The target was a DUF2019 domain-containing protein from Bacillota, possibly a single domain of it. Its binding site was mostly helical, with nonpolar residues flanked by acidic ones.

Target sequence: MNKDMIELIEEFIENAIIHGKATYDGDYKRGNKAGDKLFEICQMMKENIGLAQNMLDILLCNDEPNVKIWACSIALDMGYKVIEVEKMLRKLSEMPEIGILGFDAKMILETMDKL

The binder was a nanobody, numbered here sequentially rather than by an antibody scheme.

Starting sequence: DVQLVESGGGLVQAGGSLRVSCAASGRTESLNARGWFRQAPGKEREFVAAIIWPDGSTYYADSVKGRFTISRDSAKNTVYLQMNSLKPEDTAVYYCAAIRSFTGSGKVILTFALYWGQGTQVTVSS

Here is the predicted structure of the unmutated complex.
Amino acid sequence: MNKDMIELIEEFIENAIIHGKATYDGDYKRGNKAGDKLFEICQMMKENIGLAQNMLDILLCNDEPNVKIWACSIALDMGYKVIEVEKMLRKLSEMPEIGILGFDAKMILETMDKL
Amino acid sequence: DVQLVESGGGLVQAGGSLRVSCAASGRTESLNARGWFRQAPGKEREFVAAIIWPDGSTYYADSVKGRFTISRDSAKNTVYLQMNSLKPEDTAVYYCAAIRSFTGSGKVILTFALYWGQGTQVTVSS
């Protein structure tokens, strides 16, 4: 369990960083492959709420903006730490230096009617 | 393994119209939103339009409202962007995206582009 969870967290972080960077580089093949991995991990988390919440407690604290945005979106989908996650998304949406990732945070909030 | 393929880009004079298309293939049944983004030379990629796949609800950037229309053909798994009254400022590579979404409190929440296409160039000359 703990070793398997650590490996999933590492794979999530690695692929979220690749996915975010590929968006800026225009490397859609590499980005889409990372998206596939992230989608698979998200499906595993949706099937195991305890695992998901343990993973999210770590992932929400990661400093990489795309890791945070992915983790926030999953937490909202699961109804986990919603108030804290909304605050994180507001901060990200107000950071001009992260470009389109800040817009991603804004889109989540706007479609939730929280902006 | 989702693939998005844009087509229909080209050169058009200011005031003209152009339609770009994006056909999706692969495992798309869980992709509930599609959209268009664009990137002009030396600028960051920006949102243009999105459509909620099941109910057809649409979203537009302020800069394109009233001029651009996003639509879908579910049978062809294709999203379109009709661009009218084109301006030189619309010159960009236009990217199709499958947008991750979920349902919360009875609404569809859009998050971010999960998959991207390769892009199609639109050039608007003065």

The nanobody engaged the site mainly through its CDR3 loop, helped by framework residues such as Phe47 and Trp116. Every structure and outcome here was computed, and none was measured. Each step mutated the template, meaning the best design so far, and all mutations fell in CDR3.

## Step 1: F102V+T103R

F102V+T103R scored above the starting design and became the template. Phe102 had rested against the target's Leu76 and Asp77, and the smaller valine kept only Asp77. Thr103 had lacked a steady partner, whereas Arg103 hydrogen-bonded to Asp77 through the backbone. That bond may have anchored the loop, but neither mutation was tried alone.

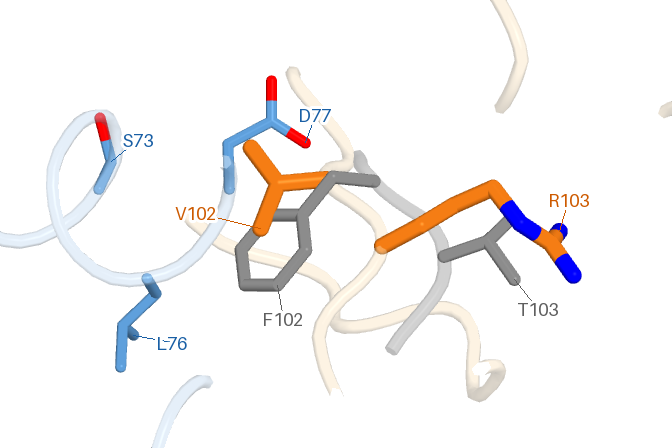
F102V+T103R near the target's Ser73, Leu76 and Asp77, with old side chains gray, new ones orange and target residues blue. Only one of the repeated predictions is pictured each time, with dashes for its possible hydrogen bonds; the description keeps to bonds found in a majority of the models.

## Step 2: T111E

T111E was predicted to be very harmful. The binder's Thr111 had nestled against the target's Ser73 and Ile108, and with glutamate no reliable binding pose emerged. A longer, charged side chain probably could not fit that partly nonpolar spot.

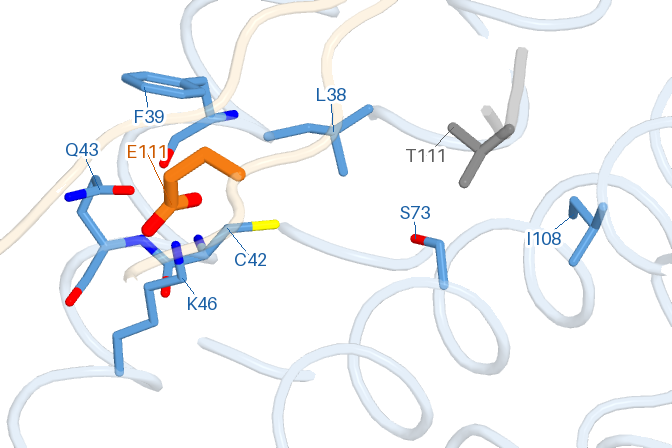
T111E laid onto the template's pose, with the target's Phe39, Ser73 and Ile108.

## Step 3: V102I+L110F

With V102I+L110F, predicted binding was sharply reduced. Ile102 extended valine's Asp77 contact to the target's Ser73 and Leu76, while Phe110 kept leucine's contacts with the target's Met107 and Thr111. The binder's Lys107 lost its salt bridge to Asp113, but the contacts hardly explained so large a drop.

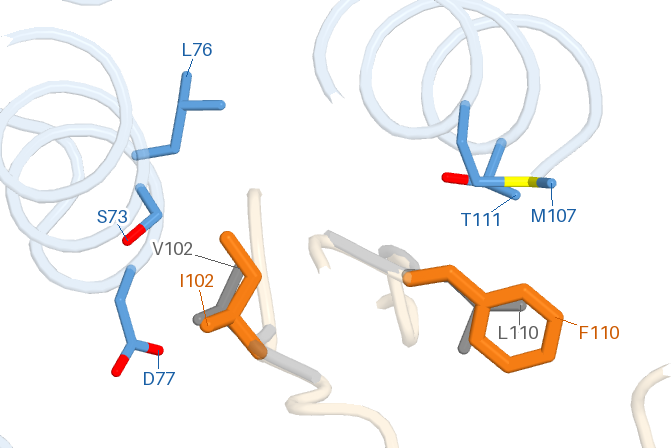
V102I+L110F beside the target's Leu76, Asp77, Met107 and Thr111.

## Step 4: T111S

T111S scored far below the template. Serine still touched the target's Ile108 and hydrogen-bonded to Ser73. However, the binder's Arg100 lost its contact with Trp70, and Arg103 its bond to Asp77. Together with the glutamate result, this suggested that threonine's compact, branched shape helped seat the loop.

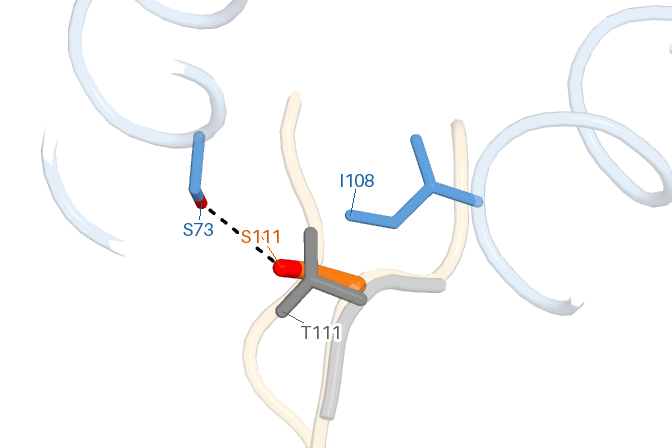
T111S with the target's Ser73 and Ile108.

## Step 5: V102G+F112Q

The V102G+F112Q variant was predicted to bind much more weakly. Gly102 only grazed the target's Asp77, which valine had leaned on. Phe112 had sat among the target's Ile69, Trp70, Ser73 and Asp104; glutamine hydrogen-bonded to Ser73 but lost Ile69. Both the missing ring and glycine's flexibility could have contributed.

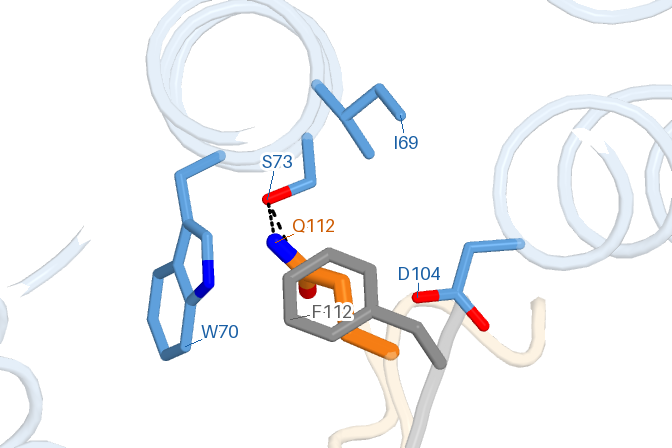
F112Q among the target's Ile69, Trp70, Ser73 and Asp104.

## Step 6: L110W+A113R

L110W+A113R badly underperformed in silico. Ala113 had scarcely reached the target's His19, while arginine formed a salt bridge with Asp36. Trp110 added contacts with the target's Ile108 and Leu115, and its backbone bond moved from the target's Thr111 to Ser73. The whole pose shifted, costing the binder's Phe47 its Met107 contact, perhaps to make room for the larger side chains.

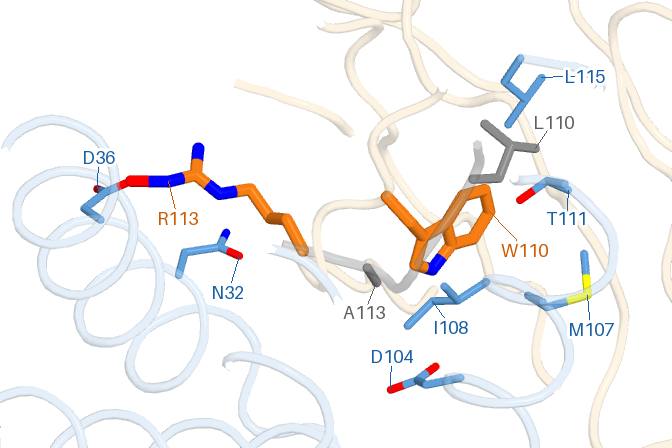
L110W+A113R with the target's Asp36, Met107, Ile108 and Thr111.

## Step 7: V102A+L114M

Predicted binding was reduced by V102A+L114M. Ala102 touched the target's Leu76 as well as Asp77. Met114 kept leucine's backbone bond to the target's His19 and its contact with Trp70, but lost Gly35. The bridge from the binder's Lys107 to Asp113 also disappeared. Branched leucine may have filled its space better, though the mutations were not separated.

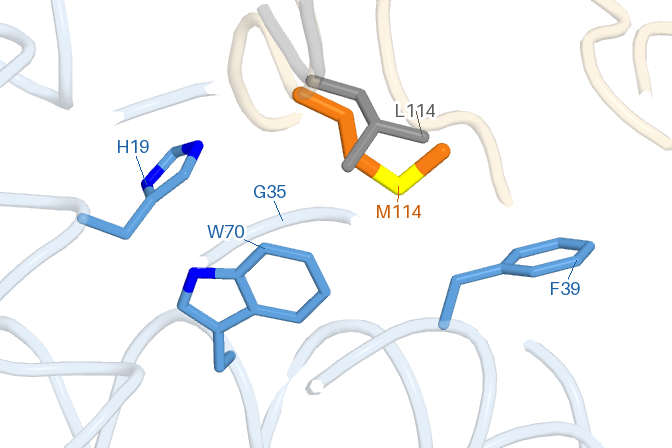
L114M near the target's His19, Gly35 and Trp70.

## Step 8: I109T+L114D

I109T+L114D was predicted to be highly harmful. Ile109 had lain against the target's Ile108 and Met112, and Leu114 against Gly35 and Trp70. The variant could not be placed on the target with confidence, plausibly because two greasy side chains had turned polar, one of them charged.

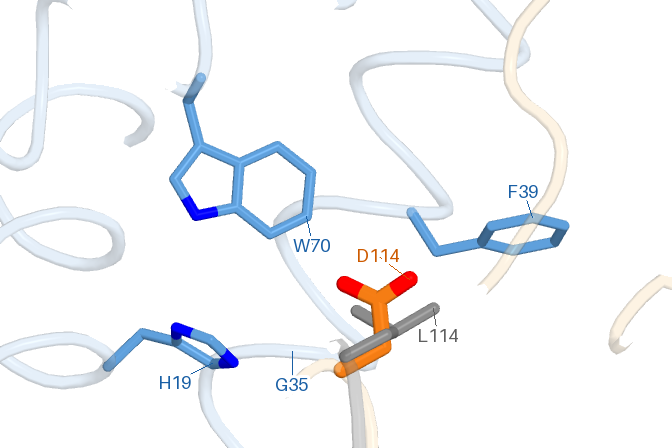
L114D superimposed on the template's pose, by the target's His19, Gly35 and Trp70.

## Step 9: G104L

G104L outperformed the template in silico and was carried forward. Glycine had only brushed the target's Leu76, whereas leucine settled against both Leu76 and Val82, probably covering a nonpolar patch that had been left open. The binder's Glu29, in CDR1, also gained a contact with Phe39.

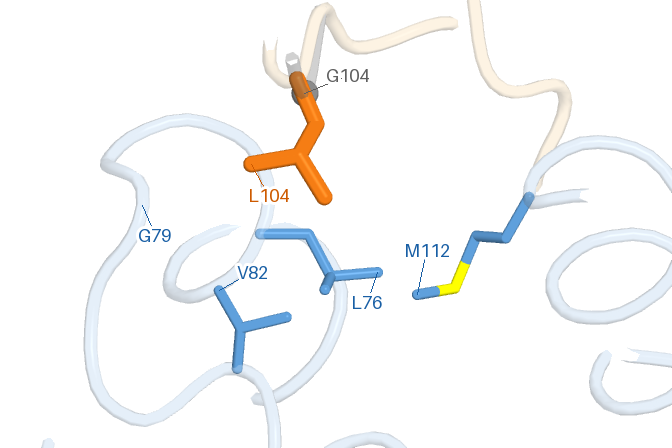
G104L with the target's Leu76, Gly79, Val82 and Met112.

## Step 10: R100Q

R100Q greatly reduced predicted binding. Arginine had stretched along the target's Trp70 and Ser73, hydrogen-bonding to the latter, while glutamine held no lasting contact. The shorter, neutral side chain apparently could not span the gap.

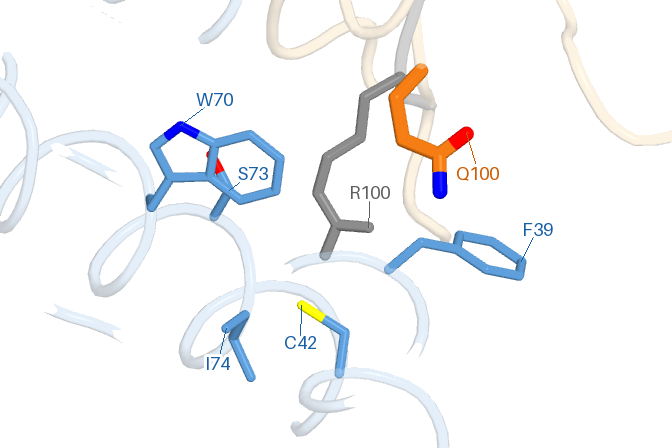
R100Q near the target's Phe39, Trp70 and Ser73.

## Step 11: Y115E

The Y115E variant scored well below the template. Tyrosine had lain over the target's Asn32 and Asp36, with a hydrogen bond to Asp36. Glutamate left the pose uncertain, probably because it removed the ring and brought a negative charge toward an aspartate.

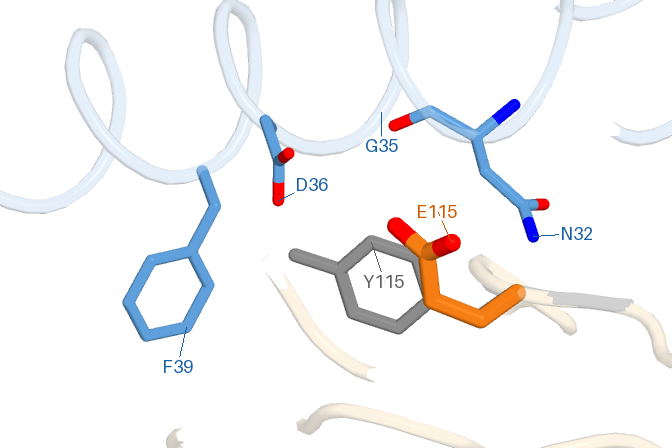
Y115E overlaid on the template's pose, with the target's Asn32 and Asp36.

## Step 12: F112Y

F112Y was predicted to make the nanobody bind far more weakly. Tyrosine kept the target's Trp70 and Ser73 but lost Ile69 and Asp104, and the binder's CDR1 lost contacts with Asp36 and Phe39. The pocket seemed to have little room for an added hydroxyl.

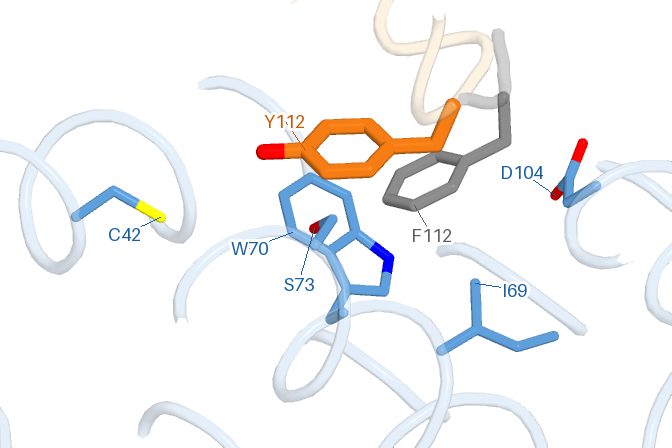
F112Y with the target's Ile69, Trp70, Ser73 and Asp104.

## Step 13: L110S+L114Y

L110S+L114Y underperformed heavily in silico. Leu110 had covered the target's Met107 and Thr111, and Leu114 had fitted against Gly35 and Trp70. No dependable pose remained. Serine may have offered too little nonpolar surface, tyrosine too much bulk, or both.

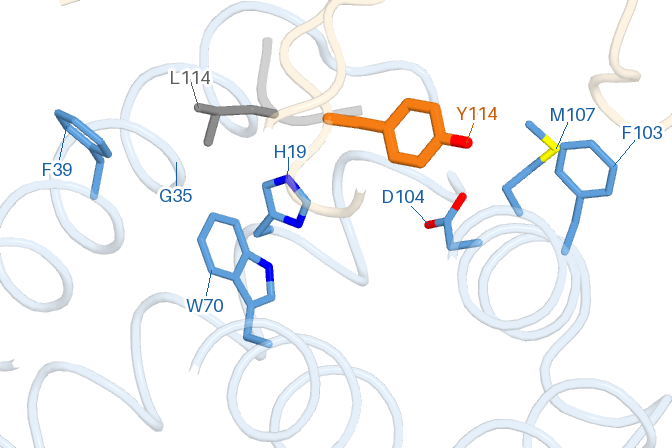
L114Y with the target's His19, Gly35, Phe39 and Trp70.

## Step 14: F112R

F112R was predicted to be strongly harmful. Arginine kept phenylalanine's contacts with the target's Ile69 and Trp70 and formed a salt bridge with Asp104, but lost Ser73. The binder's Arg100 also gave up Trp70. The new charge pair apparently could not make up for the ring's fit.

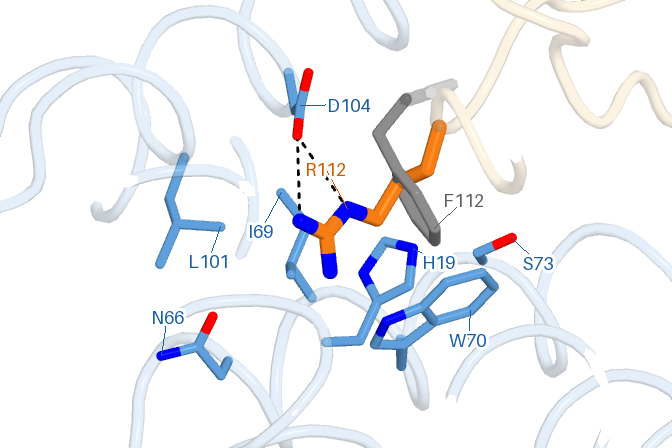
F112R among the target's Ile69, Trp70, Ser73 and Asp104.

## Step 15: I109H+F112R

I109H+F112R scored far below the template. His109 hydrogen-bonded to the backbone of the target's Met112 but lost isoleucine's contacts with the target's Ile108 and Thr111. Arg112 again bridged to Asp104 and added a hydrogen bond to Asn66. Since F112R alone had already fared poorly, histidine's own effect was unclear.

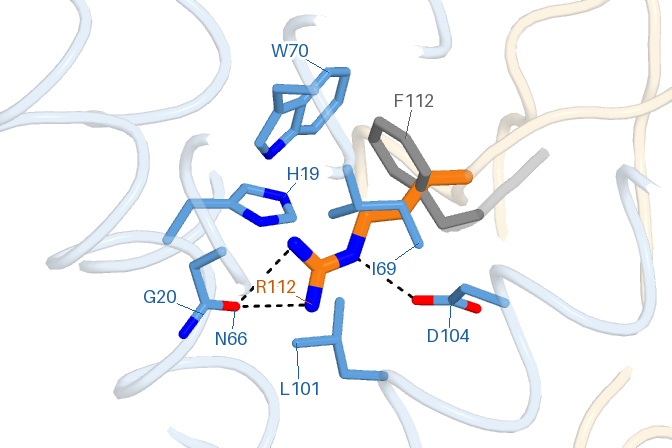
F112R with the target's Asn66, Ile69, Trp70 and Asp104.

## The resulting design

The best design carried F102V+T103R+G104L. It scored far above the start, with a confidently predicted interface.

Final sequence: DVQLVESGGGLVQAGGSLRVSCAASGRTESLNARGWFRQAPGKEREFVAAIIWPDGSTYYADSVKGRFTISRDSAKNTVYLQMNSLKPEDTAVYYCAAIRSVRLSGKVILTFALYWGQGTQVTVSS

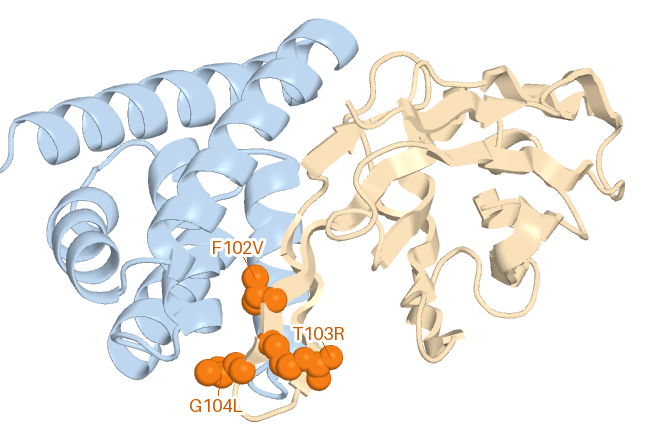
The whole final complex, with the target pale blue, the binder pale orange and side chains that differ from the start as orange spheres.

The predictions favored keeping the binder's central contacts: long Arg100 along the target's Trp70 and Ser73, compact Thr111 against Ile108, an unsubstituted Phe112 ring by Ile69 and Trp70, and Tyr115 bonding to Asp36. Every single substitution at these positions was predicted to be very harmful. Medium-sized aliphatic side chains were also favored at binder positions 109, 110 and 114, though that evidence came only from paired mutations.

The predicted gains lay at the edge of the site, from the binder's Val102 and Arg103 together by the target's Asp77, and from Leu104 on Leu76 and Val82. The predictions argued against acidic residues at binder positions 111 and 115 and probably 114, against extra bulk around 110, and against trading a snug nonpolar fit for a new hydrogen bond or salt bridge.